Side-chain swaps in a nanobody against a NYN domain-containing protein

An arginine on one of the target's helices lay amid the binding site, with acidic residues to one side, further arginines nearby, and methionines in an adjoining loop and helix. The target was a NYN domain-containing protein from unclassified Verrucomicrobiota, possibly just one domain of it. Nothing was measured: every structure and outcome here came from a prediction model.

Target sequence: MRYEAAHLLVDGYSIIYAWPPLRAALRRNLEGARDRLVAALTPIQDATGIRVTIVFDSRHGSRVSAGELPAGVDVVFTRKGMTADGWIERVVARAGTPAQFLAATNDHAEATMVRSLGGQVITAEELQDWLESETDAVRRTVVRLRENDHERFLRGDG

Starting nanobody: EVQLVESGGGLVQAGGSLRLSCAASGSISSIISRRWYRQAPGKQRELVASINSRGSTYYVDSVKGRFTISRDNAENTLYLQMNSLKPEDTAVYYCWDLDGYGNEPVYWGQGTQVTVSS

Predicted complex (target, then binder):
Amino acid sequence: MRYEAAHLLVDGYSIIYAWPPLRAALRRNLEGARDRLVAALTPIQDATGIRVTIVFDSRHGSRVSAGELPAGVDVVFTRKGMTADGWIERVVARAGTPAQFLAATNDHAEATMVRSLGGQVITAEELQDWLESETDAVRRTVVRLRENDHERFLRGDG
Amino acid sequence: EVQLVESGGGLVQAGGSLRLSCAASGSISSIISRRWYRQAPGKQRELVASINSRGSTYYVDSVKGRFTISRDNAENTLYLQMNSLKPEDTAVYYCWDLDGYGNEPVYWGQGTQVTVSS
């Protein structure tokens, strides 16, 4: 396990702005960019069992159009006046065990405050690397289970 | 309800100093983070400095080494000591409190004007 945490807290727009495909999508469709981020982060929960909460401030609406979210993946839109970093800081500050939280952000002020409260922080680049490493591990496992066994099952090999 | 009132702003020559205060009305025992923001004419409001309940501080690069955020012993008043002031520090300065437990999680002050003349 690359990170020792129970709950990943994602500063949604911080990550969207940091990942070129999502930043480009944001210019066309804000809801679509949010949907793509949610979809991109779902494999972390699947691979690790770590809960994922993606936090957006409510500047341009509060909707994600991707249908039902998987268990262990949540989206939060903050109230007017509350920023995503404020929401995350509040969650970590209230925790009995702050170390369970891993905050994903490129905002240096946010990172400093989360760490001082005992939470963990990764950058958007570290999050991307982590996601890619978990995807590669899943692909290697599928390859090792052999294609013939899967095709045999699909053909009804009894 | 917490109300925040800034004071200590004014006109000062470049190189001078000011101390801003942010007095809170009511209990701040549930406040977990306190910040100073500033807004220059025609610009977006920007973070200047923050301090959390553990006493950890953050400063933006443009003020690091010149500004000091602090709290008093009673924790009712937030301060910003501003030294070596520059014309680019001219702005309205706002305090900001994050409540850990209340239904209204954020409080803003009304602002105090700081003007630094060349």

Residues are numbered sequentially along each chain, without an antibody numbering scheme. In the starting model, the binder's CDR1 met target Asp85, Glu89, Arg90 and Ala93, and CDR2 covered the helical stretch from target His108 to Leu117. CDR3 ran from target Arg79 and Met82 to Arg90 and Arg94. A script chose the swaps, all in the binder, and each step was compared with the parent sequence, the best design up to that point.

Step 1. The G100D, Y101D, E104D variant was predicted to bind the target about as well as the starting sequence. In CDR3, Asp100 kept the glycine's backbone hydrogen bonds and added a salt bridge to target Arg94. However, Asp101 gave up the tyrosine's contact with Arg94, and binder Gly102 lost its hydrogen bond to target Arg90. Asp104 only grazed target Arg79. Gains and losses may have cancelled, and the parent was unchanged.

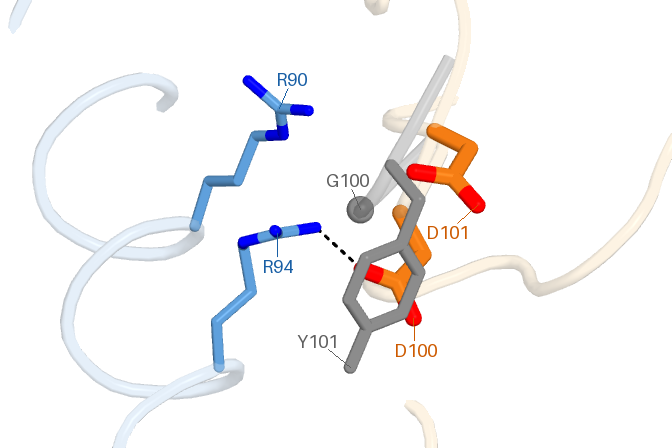
G100D and Y101D are shown beside target Arg90 and Arg94, with old side chains gray, new ones orange and target residues blue. In every panel, a dashed line is a polar contact in that particular model; the discussion ignores those that don't recur across predictions.

Step 2. With S33G in place, predicted binding was far weaker than for the parent sequence. Ser33 in CDR1 had hydrogen-bonded to target Glu89, and without it the model could not place the binder reliably. Glycine has no hydroxyl to offer a carboxylate and also loosens the backbone, either of which could explain the loss. Serine stayed.

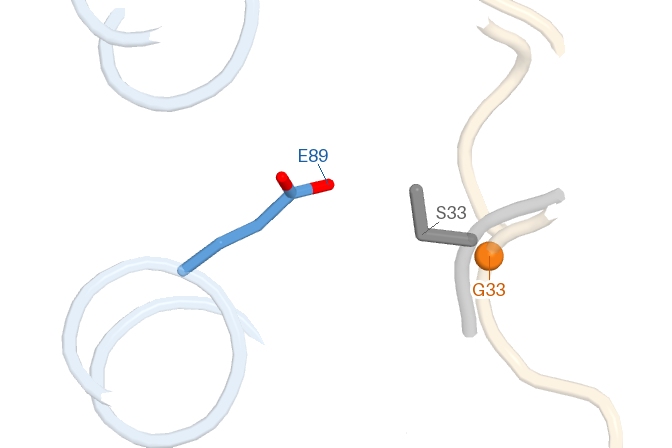
The S33G swap is shown beside target Glu89.

Step 3. The R54T, G100D variant gained predicted affinity. In CDR2, Arg54 had rested against target Leu117, whereas the shorter Thr54 only brushed it and Ser116. Asp100 again paired with target Arg94, and binder Val106 and Trp108 reached target Gly81, although Leu98, Asp99 and Tyr101 each lost some contact. Adding an acid and removing an arginine plausibly suited this arginine-rich surface, but neither swap was tested alone. Both entered the parent sequence.

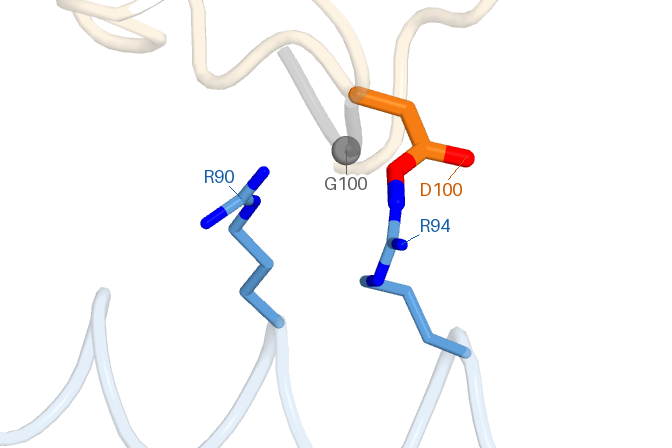
The G100D swap is shown with target Arg90 and Arg94.

Step 4. The D99Y, E104D, V106A variant, modelled with the target, appeared to be a stronger binder. Tyr99 and Asp104, like their predecessors, made only glancing contact with target Arg90 and Arg79, respectively. Ala106 still lay against target Met82 but no longer against Gly81, whose backbone now hydrogen-bonded to binder Trp96. A smaller residue at 106 may have let the target loop settle closer, though the credit could not be divided. All three swaps were carried forward.

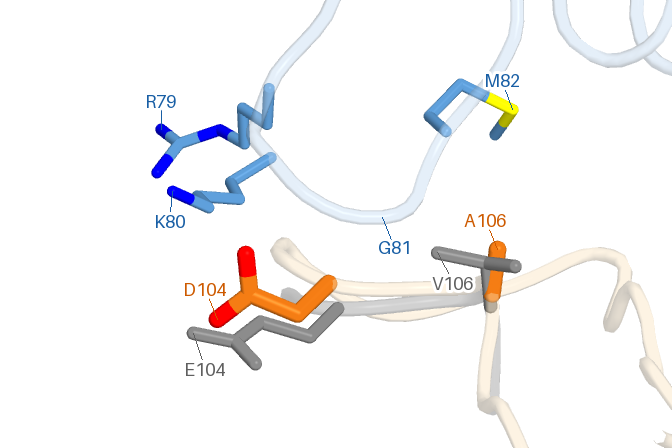
V106A and E104D are shown along target Arg79, Lys80, Gly81 and Met82.

Step 5. The Y101D variant was predicted to bind the target better. The CDR3 tyrosine had only skimmed target Arg90, and the aspartate skimmed both Arg90 and Arg94, so direct contacts explained little. Longer-range attraction to the arginines was a possible cause. The same swap had been part of the neutral step 1, so its value may have depended on the surrounding sequence. Asp101 joined the parent.

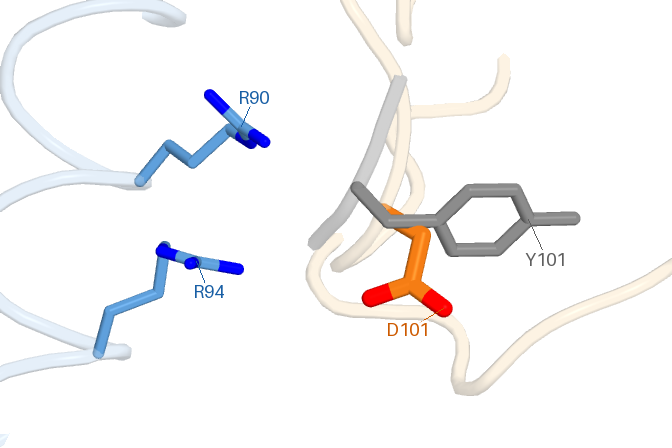
The Y101D swap is shown near target Arg90 and Arg94.

Step 6. With S33I and D100E in place, computed binding was far weaker than for the parent sequence. Ile33 pressed a nonpolar side chain against target Glu89, where serine had supplied a hydrogen bond. Glu100 kept the backbone hydrogen bonds to target Arg90 and Arg94, but lay against Arg94 without forming the salt bridge. Each swap removed a polar interaction, so either could have been responsible. Neither was kept.

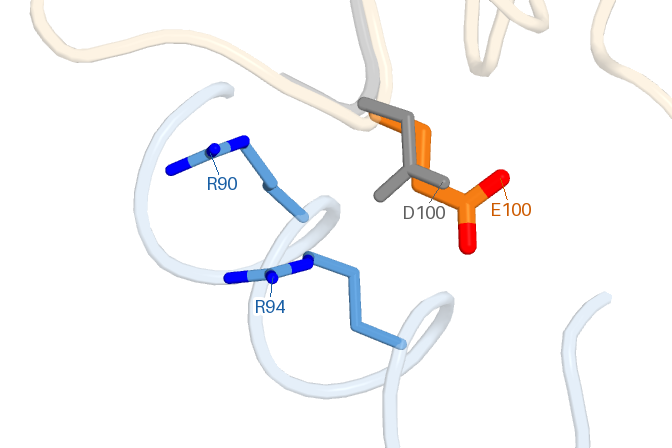
The D100E swap is shown with target Arg90 and Arg94.

Step 7. The N103Q variant kept its predicted affinity. In this parent, Asn103 of CDR3 made only marginal contact with target Arg79, and the longer glutamine did the same. Binder Trp96 picked up a contact with target Gly86, to no evident benefit. The position seemed peripheral enough to accept either amide, and asparagine was retained.

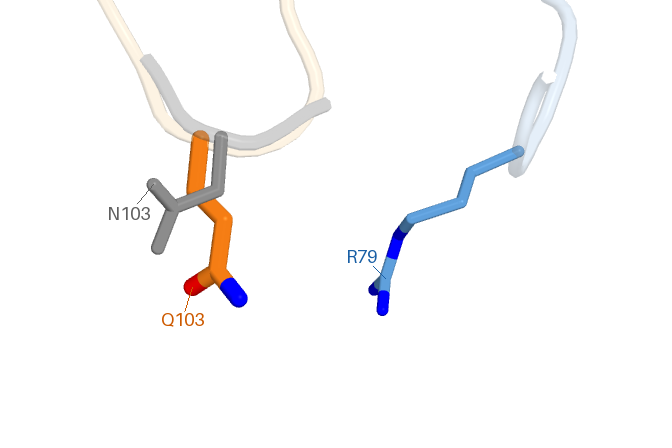
The N103Q swap is shown near target Arg79.

Step 8. The N52R variant, modelled in complex with the target, appeared to be a far weaker binder. Asn52 in CDR2 had nestled against target Met113 while hydrogen-bonding to Ser116. Arginine kept a hydrogen bond to Ser116 but left Met113, and binder Tyr58 lost touch with target His108. New contacts from binder Trp96 and Leu98 did not compensate. The long, charged side chain probably disturbed the fit of CDR2 on this helix, and the swap was dropped.

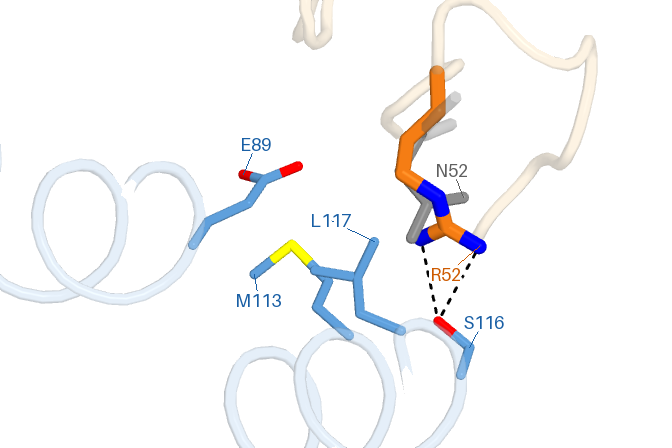
The N52R swap is shown among target Glu89, Met113, Ser116 and Leu117.

Step 9. The P105G variant was predicted to bind about as well as the parent. The proline ring in CDR3 had sat against target Met82 and Arg90, which glycine hardly reached. Binder Asp100 lost its backbone hydrogen bonds but kept its salt bridge, while the backbone of Asn103 gained a hydrogen bond to target Arg90. The loop apparently rearranged at little net cost. Proline remained in the parent.

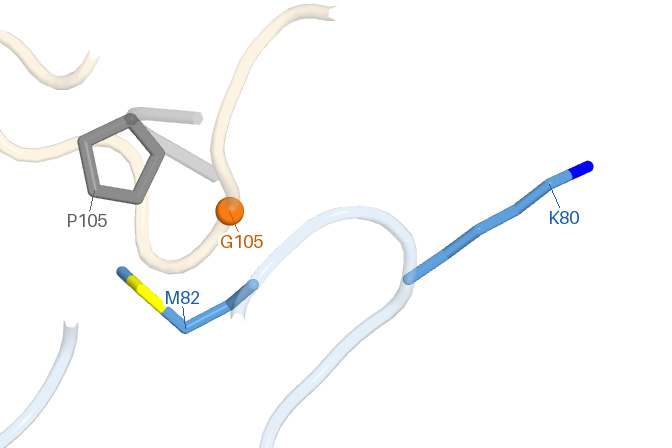
P105G is shown near target Lys80 and Met82, with the old binder laid onto the new pose.

Step 10. With Y58K and D104W in place, predicted binding was far weaker, and no dependable binding arrangement emerged. Tyr58 in CDR2 had covered target His108, Ala109 and Thr112, while Asp104 in this parent formed a salt bridge with target Arg79. Lysine lacks the flat ring and tryptophan lacks the charge, so either swap might have undone the complex. Both were discarded.

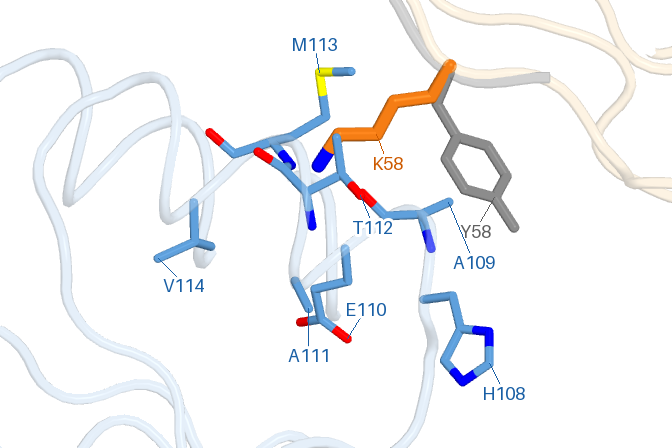
Y58K is shown beside target His108 through Val114, with the variant laid onto the earlier design's pose.

Step 11. The S33N, R35K, G102Y variant lost a great deal of predicted affinity. Asn33 preserved the hydrogen bond to target Glu89 and also touched Met113. Arg35 in CDR1 had bridged target Asp85 and Glu89, but lysine, with its smaller charged group, held only Asp85. Tyr102 leaned on target Arg90 and Arg94 in place of the glycine's backbone hydrogen bond. Binder Asp104 also lost its salt bridge to target Arg79, and Tyr58 its contact with target Thr112. The broken charge pairs were a plausible cause, but no swap was isolated and none was kept.

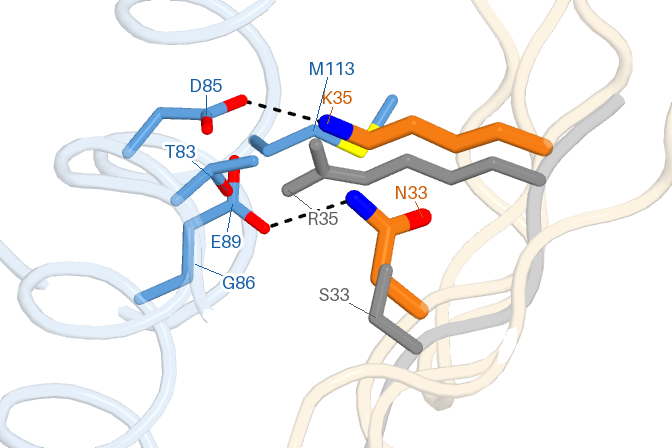
R35K and S33N are shown with target Thr83, Asp85, Gly86, Glu89 and Met113.

Step 12. The S33Y, Y58D variant appeared to be a far weaker binder when modelled, and its position on the target was uncertain. A bulky ring replaced the small serine facing target Glu89, and a short acid replaced the ring over target His108, Ala109 and Thr112. Crowding at the first site or lost surface at the second could have accounted for it. The parent was unchanged.

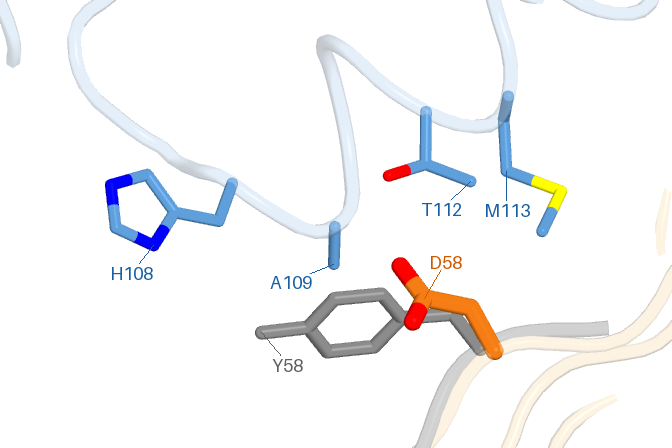
Y58D is shown with target His108, Ala109, Thr112 and Met113, with the variant laid onto the earlier design's pose.

Step 13. The S50T, Y58A, L98F variant was predicted to bind far worse, again without a trustworthy model of the complex. Ser50 in CDR2 had only brushed target Met113, whereas Leu98 in CDR3 had fitted among target Met82, Gly86 and Arg90. Phenylalanine may have been too large there, and Ala58 removed the ring that had covered the target helix. The causes could not be separated, and all three swaps were dropped.

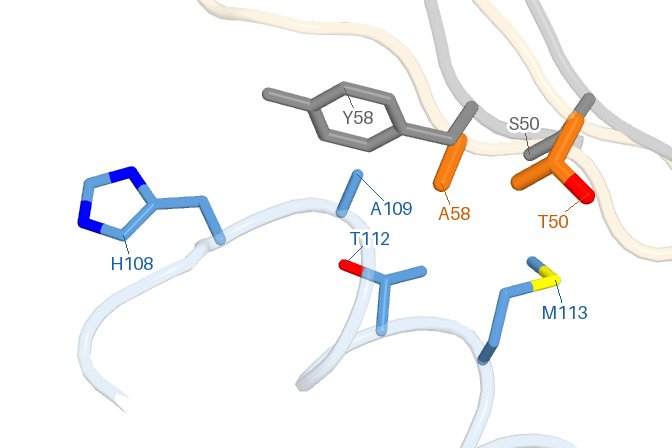
Y58A and S50T are shown with target His108, Ala109, Thr112 and Met113.

Step 14. With D100E and A106I in place, computed binding was far weaker than for the parent sequence. As in step 6, Glu100 failed to form the salt bridge to target Arg94, perhaps because its extra methylene misplaced the carboxylate. Ile106 still met target Met82, but binder Trp96 lost its hydrogen bond to target Gly81, and framework Trp108 no longer nestled against that glycine. Neither swap was retained.

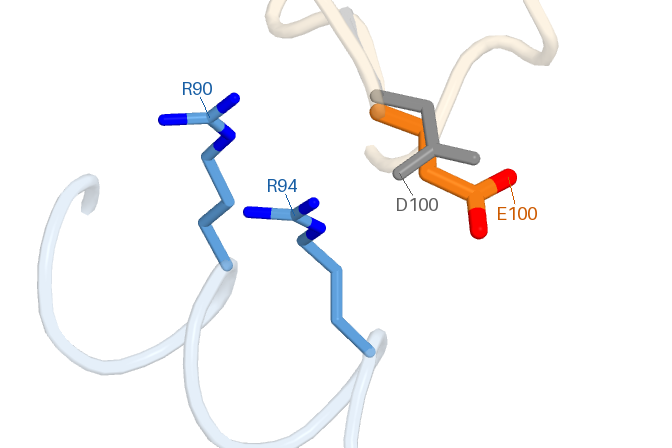
The D100E swap, made here with A106I, is shown beside target Arg90 and Arg94.

Step 15. The D100E, A106V variant lost predicted affinity, though less severely. Glu100 again lacked the salt bridge to target Arg94. Val106 touched target Gly81 and Met82, and binder Trp108 again lost its close fit against Gly81, but the Trp96 hydrogen bond survived. This variant differed from the previous one only at 106, suggesting that isoleucine crowded the target loop more than valine did. The parent stood.

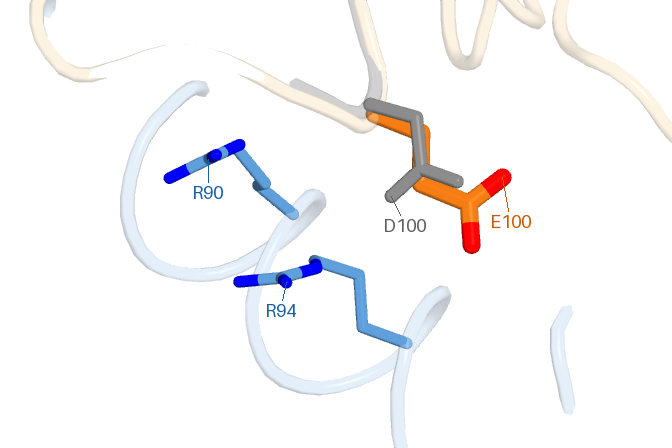
The D100E swap, made here with A106V, is shown beside target Arg90 and Arg94.

The best design overall came from step 5 and carried R54T, D99Y, G100D, Y101D, E104D and V106A. It was predicted to bind far better than the starting nanobody, and its interface was modelled with confidence.

Final sequence: EVQLVESGGGLVQAGGSLRLSCAASGSISSIISRRWYRQAPGKQRELVASINSTGSTYYVDSVKGRFTISRDNAENTLYLQMNSLKPEDTAVYYCWDLYDDGNDPAYWGQGTQVTVSS

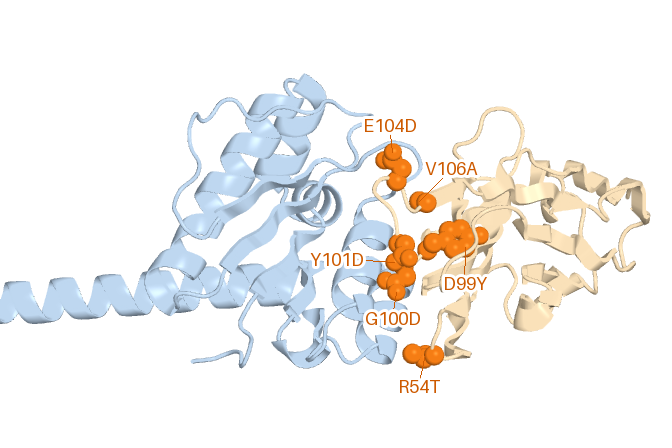
The whole final complex is shown with the target pale blue, the binder pale orange and the side chains that differ from the start as orange spheres.

The predictions favored a binder that matched the site's divided charge. Facing target Asp85 and Glu89, they favored the binder's Arg35, which reached both acids, and the small hydrogen-bonding Ser33. Facing the target's arginines, they favored aspartates in CDR3: Asp100 paired with Arg94, Asp104 with Arg79, and Asp101 nearby. On the helix carrying target Met113, the best design kept the compact amide of Asn52 and the ring of Tyr58. Around target Gly81 and Met82, it used Leu98 and a small Ala106, with Trp96 and Trp108 hydrogen-bonding to the target backbone. Gln103 and Gly105 were tolerated.

The clearest swaps to avoid were S33G and N52R, each predicted to be very costly alone. Every variant that replaced Tyr58, lengthened Asp100 to glutamate or enlarged Ser33 or Ala106 also fared worse in the predictions, as did the one carrying Lys35, although these always came with other swaps.